Scientist: The target is a response regulator receiver domain-containing protein from Thiohalophilus.

Target sequence: MSRAQTNHQGTLLILEKDEHTAYLLDYLLSREGYSVISTTDCEIASQLLAKIPPTSMIFLDVAFCSDGQCRFMDTLRHIPAWRDTPVLLLAEHYTMEDVSNGLQAGANDYIVQPFHHAELLKQIKRYSLKLHHA

Starting minibinder: SNREKLEELLEKVKEIRERAREKGKKSHEKLADFIIRRLEHMLEYAEKNGGVDDYTVEEMDFLYDRLMRRLRQ

Here is the predicted structure of the unmutated complex.
Amino acid sequence: MSRAQTNHQGTLLILEKDEHTAYLLDYLLSREGYSVISTTDCEIASQLLAKIPPTSMIFLDVAFCSDGQCRFMDTLRHIPAWRDTPVLLLAEHYTMEDVSNGLQAGANDYIVQPFHHAELLKQIKRYSLKLHHA
Amino acid sequence: SNREKLEELLEKVKEIRERAREKGKKSHEKLADFIIRRLEHMLEYAEKNGGVDDYTVEEMDFLYDRLMRRLRQ
């Protein structure tokens, strides 16, 4: 597991089935000063929810919301520490049913690939948590 | 120009995709196709916005390097 560089921007969790998308996101977000934890494996991501503090935001591939189920979101929203963590769905043009499933399960918004890096950063600024809960 | 750099890169990756397809190298073809989709999007962005920044070129170079490393496997 590659350790993300920590600085003043916070930590982001990425669950993305496509390794190339995950690789790109790690690059873009790390370059902006975020600590990035990424995995392509839903079970690993679920285990992390018990092991690390809530991140500022989660990026969730809509592939994990197919067939009318979004188990990762269901797990996430039933953990009190993670209840308010923003989730941005990573979608393709052809995946709007999966987007709907994810939004119904509690995700906050979505972004359609391919996207320009400025669009990604705009969404992060809109939703990210710094994890400074009083 | 940054647009010309992206266009040159697109041509290179399309050639790589075609060779991967001919050899049945599906993993290489998939990565090449991922990169092509992003290059085409960035070129459309450049058309609408009068260009692309150095950050975009660096991003595409980063992905191209990943492809080249996979080919040398």

Colleague: The structures and outcomes here all come from a prediction model, and real binding may differ.

Scientist: The first step is Leu31Pro, in the binder's second helix, where leucine rests against the target's His20. What happens?

Colleague: Predicted affinity decreases, so we keep the starting sequence as the working design. Proline still touches His20, but the binder's Arg37 loses its salt bridge to the target's Glu92. Proline lacks a backbone amide hydrogen and probably strains the helix.

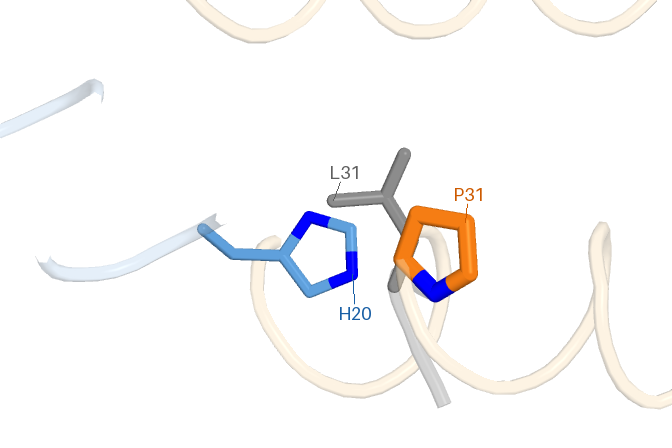
Leu31Pro beside the target's His20, with the old side chain gray, the new one orange and target residues blue. Each close-up shows one of several predicted models, with close polar atoms joined by dashes; the text counts only contacts that most of the models share.

Scientist: And Leu31Tyr, at that same His20 contact?

Colleague: Predicted affinity is essentially unchanged, and leucine stays. Tyrosine also lies against His20, so a ring seems to fit without adding much.

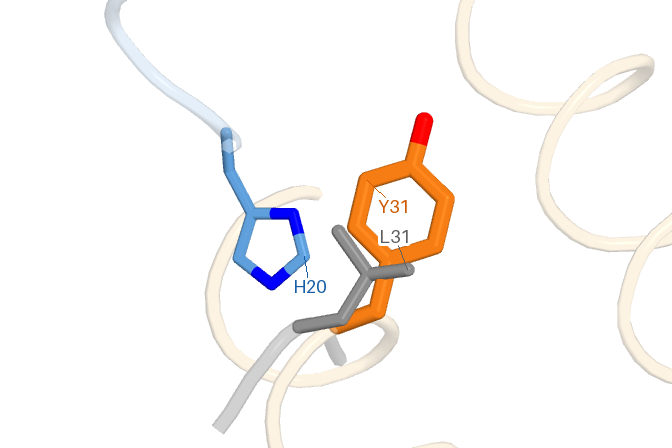
Leu31Tyr beside the target's His20.

Scientist: In the binder's third helix, Tyr55 leans on the target's Arg31 and His117. What about Tyr55Asp?

Colleague: It is a comparable predicted binder and isn't adopted. Aspartate keeps touching Arg31, with a backbone hydrogen bond as well, but gives up His117. The binder's Glu58 also loses its salt bridge to Arg31. These changes may offset one another.

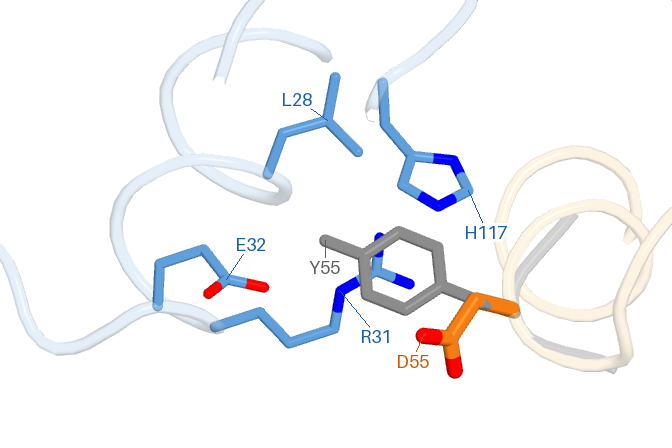
Tyr55Asp with the target's Leu28, Arg31, Glu32 and His117.

Scientist: The binder's Phe34, in the second helix, covers the target's His20 and Thr21. What does Phe34Tyr do?

Colleague: The model sees little difference, so we leave it out. The ring keeps both contacts and tyrosine adds a hydrogen bond to Thr21. That bond may merely repay the cost of taking a hydroxyl out of water.

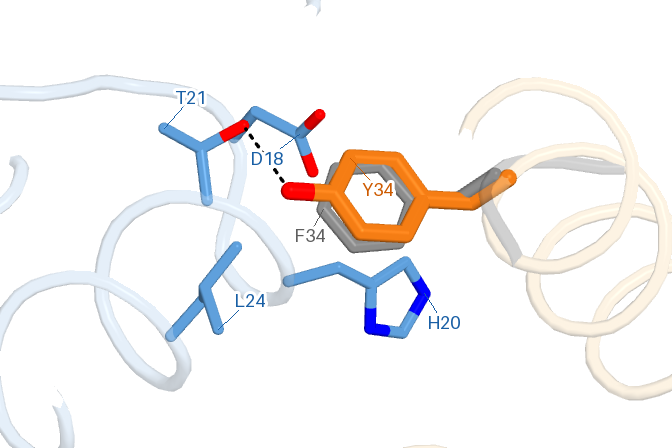
Phe34Tyr with the target's Asp18, His20, Thr21 and Leu24.

Scientist: Next is Phe34Trp/Phe62Val. Besides that ring on His20 and Thr21, it replaces one in the third helix that meets the target's Tyr23 and Tyr27.

Colleague: The pair is expected to enhance affinity and enters the working design. Tryptophan extends to the target's Leu24, while valine retains both tyrosine contacts, though Glu58 loses its bridge to Arg31. Broader coverage or a less crowded fit could help, but this step can't separate the swaps.

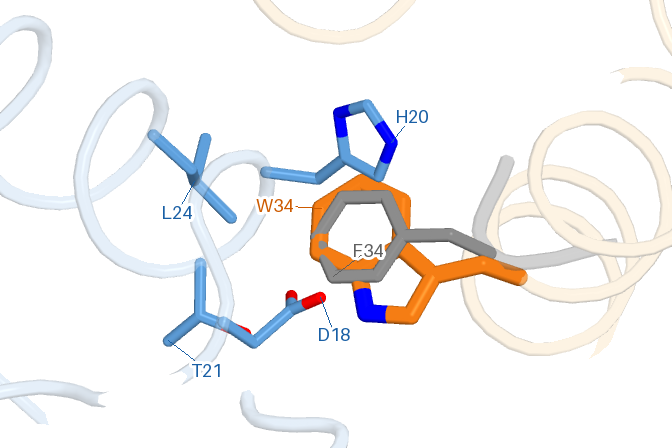
Phe34Trp with the target's Asp18, His20, Thr21 and Leu24.

Scientist: The binder's His41, in the second helix, now sits against Pro114 and Phe115 in a target loop. How does His41Phe fare?

Colleague: It is expected to be a stronger binder, and we carry it forward. Phenylalanine touches the same residues, and a nonpolar ring probably suits their hydrophobic surface better than histidine does. Arg37's bridge to Glu92 disappears here too, so that bridge looks dispensable.

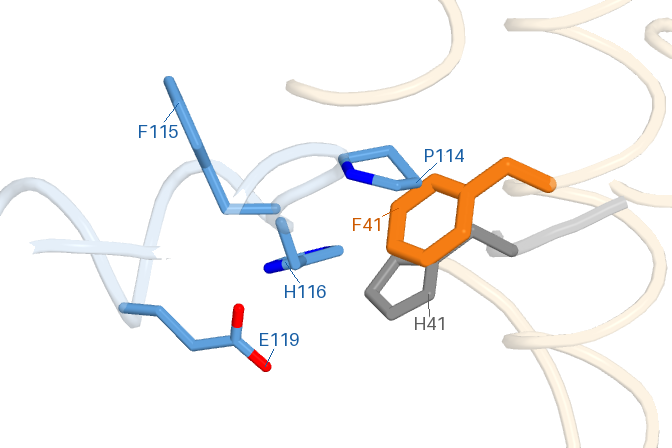
His41Phe with the target's Pro114, Phe115, His116 and Glu119.

Scientist: What about Thr56Val? That threonine, in the binder's third helix, hydrogen-bonds to the target's His116.

Colleague: Predicted affinity decreases sharply, so threonine stays. Valine touches the target's Tyr27 instead, and the binder's Asp53 loses a hydrogen bond to His117. Valine has nearly threonine's shape but no hydroxyl, which suggests that the polar link helps position this helix.

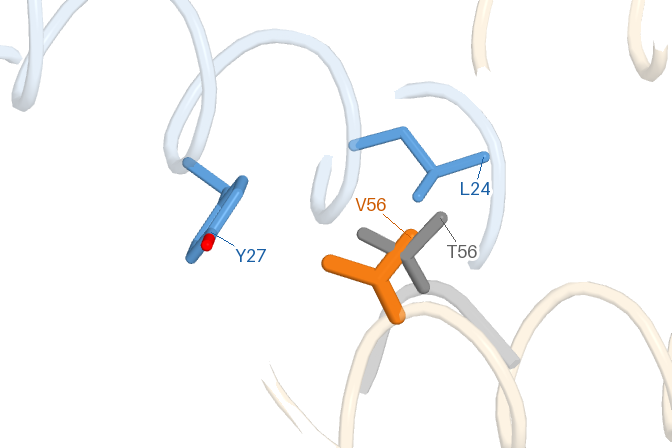
Thr56Val with the target's Leu24 and Tyr27, the earlier binder superposed on the new pose.

Scientist: And Tyr55Phe? The binder's tyrosine currently touches Arg31 and His117 and has a backbone hydrogen bond with Arg31.

Colleague: Predicted affinity holds level, and we keep tyrosine. Phenylalanine loses that bond but contacts the target's Tyr27 and Leu28 along with Arg31 and His117. The hydroxyl appears unnecessary.

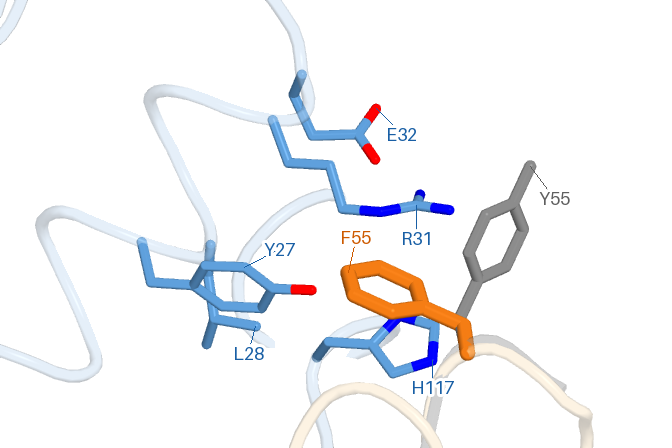
Tyr55Phe with the target's Tyr27, Leu28, Arg31, Glu32 and His117.

Scientist: Now Arg66Thr/Arg70Glu, late in the binder's third helix. Both arginines form salt bridges with the target's Glu19, and Arg66 also hydrogen-bonds to His20 and touches Tyr23.

Colleague: That design is much less likely to bind, by the model, and is dropped. It can't be placed reliably on the target, so there are no new contacts to describe. Removing both positive charges and adding a negative one near Glu19 is a plausible cause, though each swap's share is unknown.

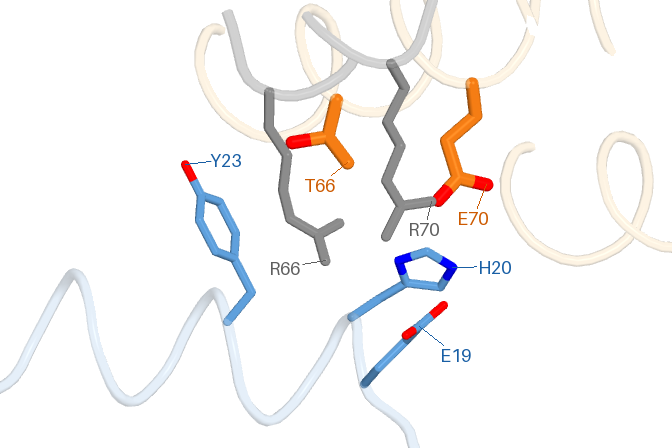
Arg66Thr/Arg70Glu with the target's Glu19, His20 and Tyr23.

Scientist: The binder's Arg38, in the second helix, touches the target's Leu24 and hydrogen-bonds to the backbone of Phe115. What comes of Arg38Met?

Colleague: It is a far poorer predicted binder, so arginine remains. The binder shifts, and methionine only grazes Leu28, His116 and His117. New polar contacts form elsewhere, but Trp34 leaves His20 and Phe41 leaves Pro114. Methionine can't donate arginine's hydrogen bond, which may be what holds this arrangement together.

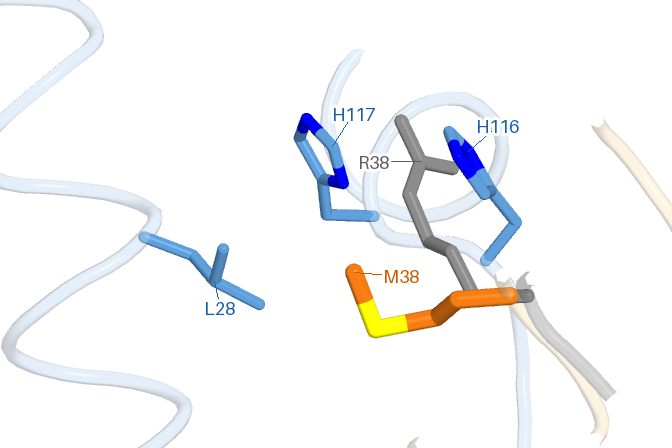
Arg38Met with the target's Leu28, His116 and His117, the earlier binder overlaid on the new pose.

Scientist: And Arg38Gln, replacing that same link to Leu24 and Phe115?

Colleague: This is also expected to be a much weaker binder and is set aside. No trustworthy binding arrangement emerges. Glutamine can donate hydrogen bonds but is shorter and neutral, so both swaps point toward a need for arginine's reach, charge or both.

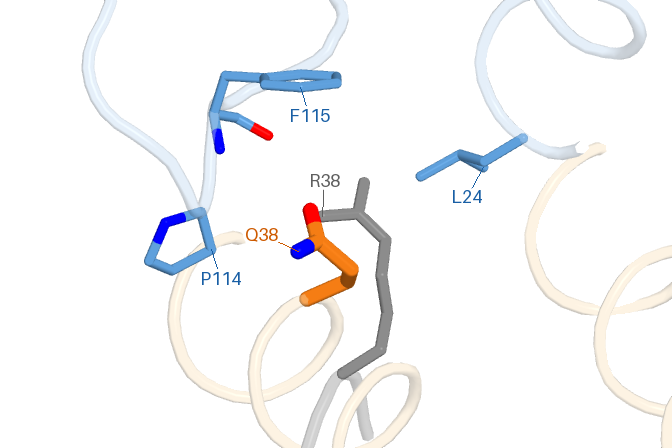
Arg38Gln with the target's Leu24, Pro114 and Phe115.

Scientist: What about Trp34Phe? The binder's tryptophan hydrogen-bonds to the target's Asp18 and covers His20, Thr21 and Leu24.

Colleague: Predicted affinity barely moves, and tryptophan stays. Phenylalanine covers those same residues without the Asp18 bond. This hints that Val62 mattered more in the earlier pair, although the binder has since acquired Phe41.

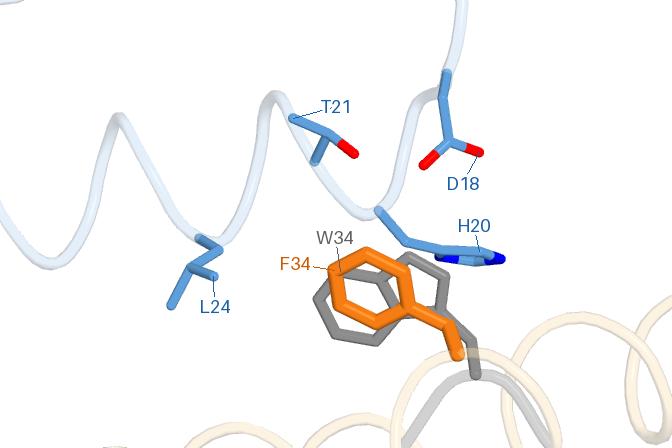
Trp34Phe with the target's Asp18, His20, Thr21 and Leu24.

Scientist: The binder's Met42, in the second helix, lies against the target's His116. How does Met42Trp do?

Colleague: It is expected to reduce affinity greatly, so we retain methionine. Tryptophan touches Phe115 as well as His116, but Arg38 loses its bond to the Phe115 backbone, and both Arg38 and Trp34 come off Leu24. The bulky ring probably displaces its neighbors.

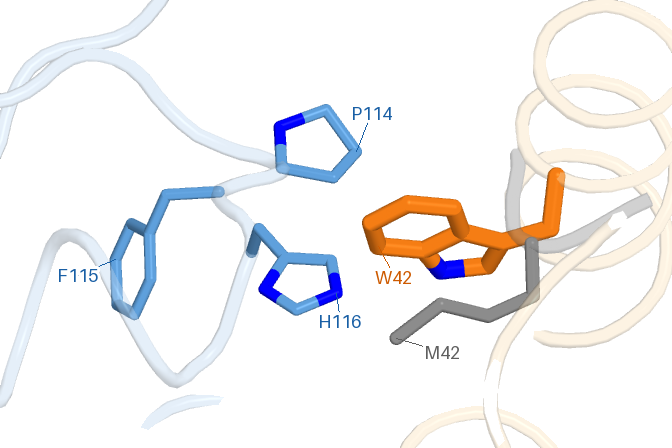
Met42Trp with the target's Pro114, Phe115 and His116.

Scientist: Next is Tyr55Trp/Arg70Gln. The binder's tyrosine meets Arg31 and His117, and its arginine pairs with Glu19.

Colleague: Predicted affinity decreases steeply, and neither swap is kept. Tryptophan adds contacts with the target's Leu28 and Glu32 but loses the backbone bond with Arg31, while glutamine finds no lasting partner. I suspect the missing salt bridge, since position 55 tolerates aspartate and phenylalanine, but tryptophan's bulk could also be responsible.

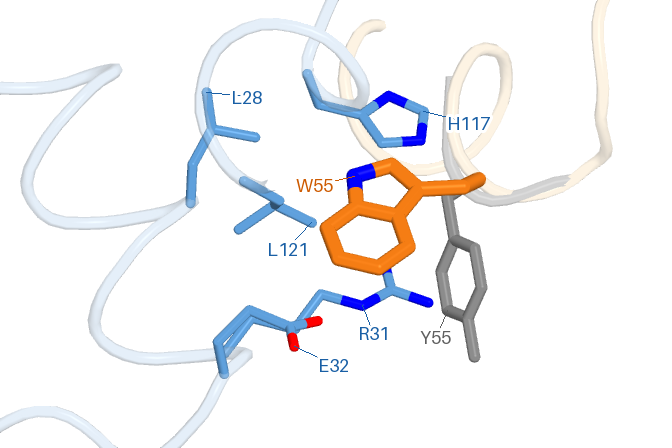
Tyr55Trp with the target's Leu28, Arg31, Glu32, His117 and Leu121.

Scientist: The binder's Glu59, in the third helix, sits against the target's Leu24 and Leu28. What happens with Glu59Ile?

Colleague: Predicted affinity increases, and isoleucine joins the working design. It contacts Leu28 and His117, and probably suits this hydrophobic patch better than a charge that prefers water. Tyr55 gains contact with Tyr27. Arg38 trades Leu24 and the Phe115 backbone for Pro114 and a hydrogen bond to the target's Gln113, so its exact partner can vary.

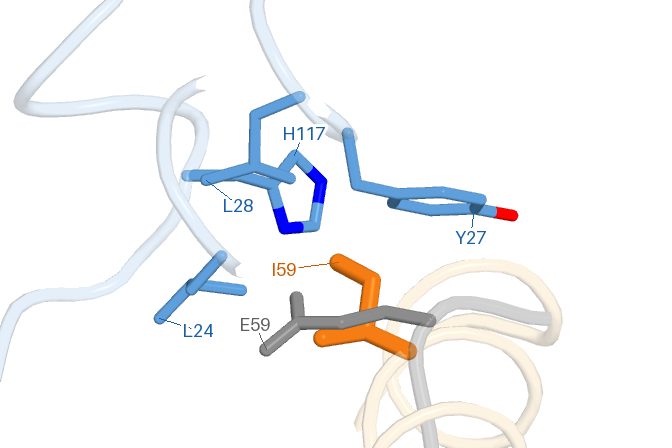
Glu59Ile with the target's Leu24, Tyr27, Leu28 and His117.

Scientist: And next door, Glu58Asp? The binder's glutamate now hydrogen-bonds to Tyr27 and forms a salt bridge with Arg31.

Colleague: It is about as likely to bind, by the model, so glutamate stays. The shorter aspartate keeps the bridge, but both it and Tyr55 lose Tyr27. Those contacts seem to contribute little.

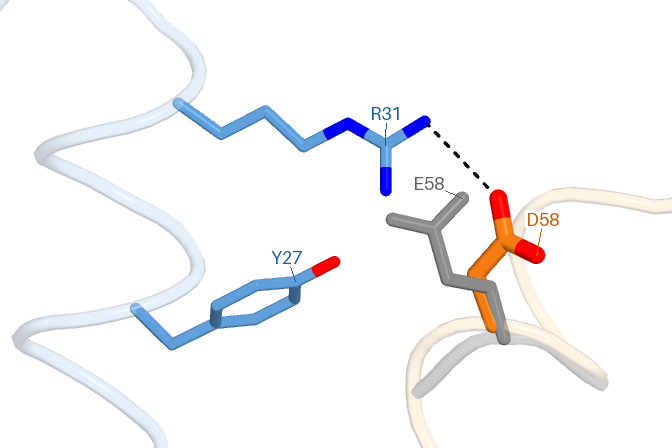
Glu58Asp with the target's Tyr27 and Arg31.

Scientist: What about Leu31Ala, back where the binder's leucine meets His20?

Colleague: Predicted affinity is much the same, and we keep leucine. Alanine only brushes His20, while Arg66 settles against that histidine and the binder's Arg69 loses its hydrogen bond to Tyr23. With tyrosine also tolerated, size seems unimportant here, which fits the idea that proline disturbs the backbone.

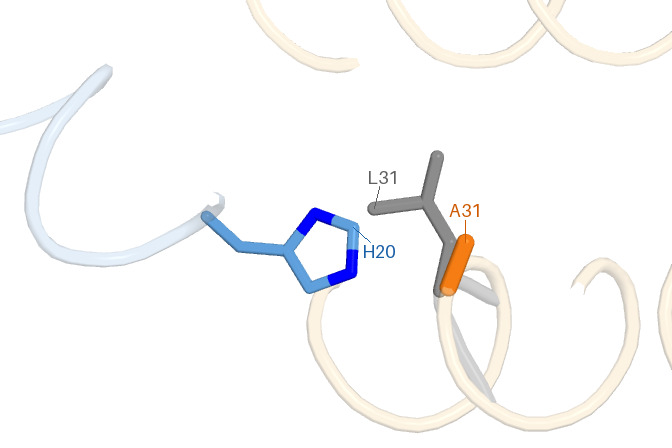
Leu31Ala beside the target's His20.

Scientist: Then Glu22Ala/Trp34Phe. The glutamate, in the binder's first helix, has no persistent target contact. The tryptophan now hydrogen-bonds to Asp18 and Thr21, and covers His20, Thr21 and Leu24.

Colleague: It is a similar predicted binder and isn't adopted. Alanine doesn't engage the target either, and phenylalanine keeps only its packing against His20 and Thr21. Thr56 loses its bond to His116 without an evident penalty, so that bond alone may not explain the Thr56Val result.

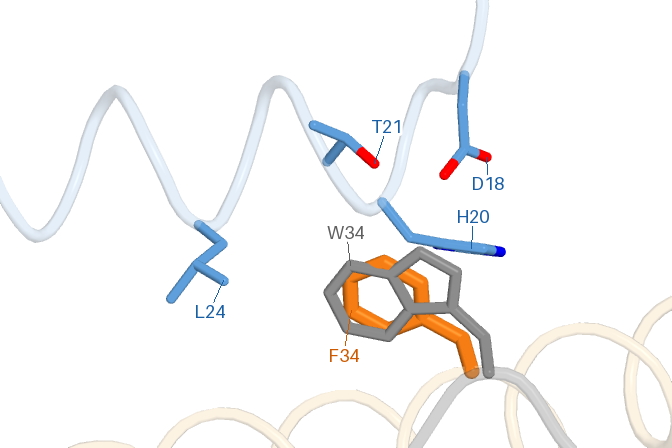
Trp34Phe with the target's Asp18, His20, Thr21 and Leu24.

Scientist: Which design comes out best overall?

Colleague: The one carrying Phe34Trp/His41Phe/Glu59Ile/Phe62Val. It is expected to be a much stronger binder than the start, with a confidently modelled interface.

Its sequence is: SNREKLEELLEKVKEIRERAREKGKKSHEKLADWIIRRLEFMLEYAEKNGGVDDYTVEIMDVLYDRLMRRLRQ

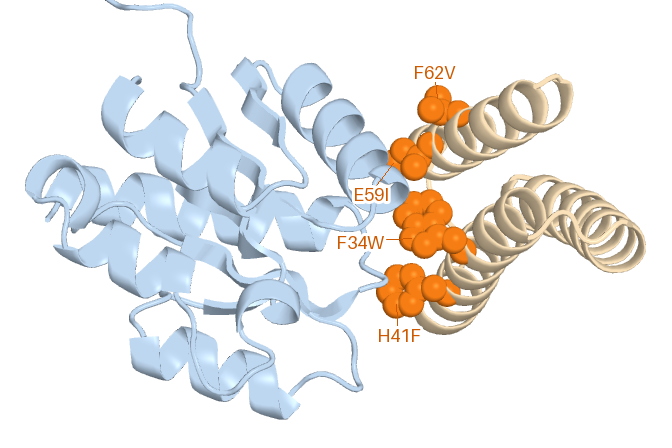
The final complex, with the target pale blue, the binder pale orange and side chains that differ from the start as orange spheres.

Scientist: So what does this target want from a binder?

Colleague: The predictions favor nonpolar side chains on its hydrophobic patches: phenylalanine at binder position 41 against Pro114 and Phe115, and isoleucine at 59 against Leu28. They also support an aromatic ring at 34 over His20 and Thr21, and probably a compact valine at 62 beside Tyr23 and Tyr27.

Around that core, they favor arginine at 38 reaching the loop around Gln113 and Phe115, with threonine at 56 and methionine at 42 near His116. Arginines at 66 and 70 facing Glu19 look worth keeping, though neither is changed alone. Positions 31, 55 and 58 allow some variation.

The things to avoid are proline at 31, tryptophan's bulk at 42, valine at 56, a shorter neutral residue at 38 and, probably, loss of positive charge opposite Glu19.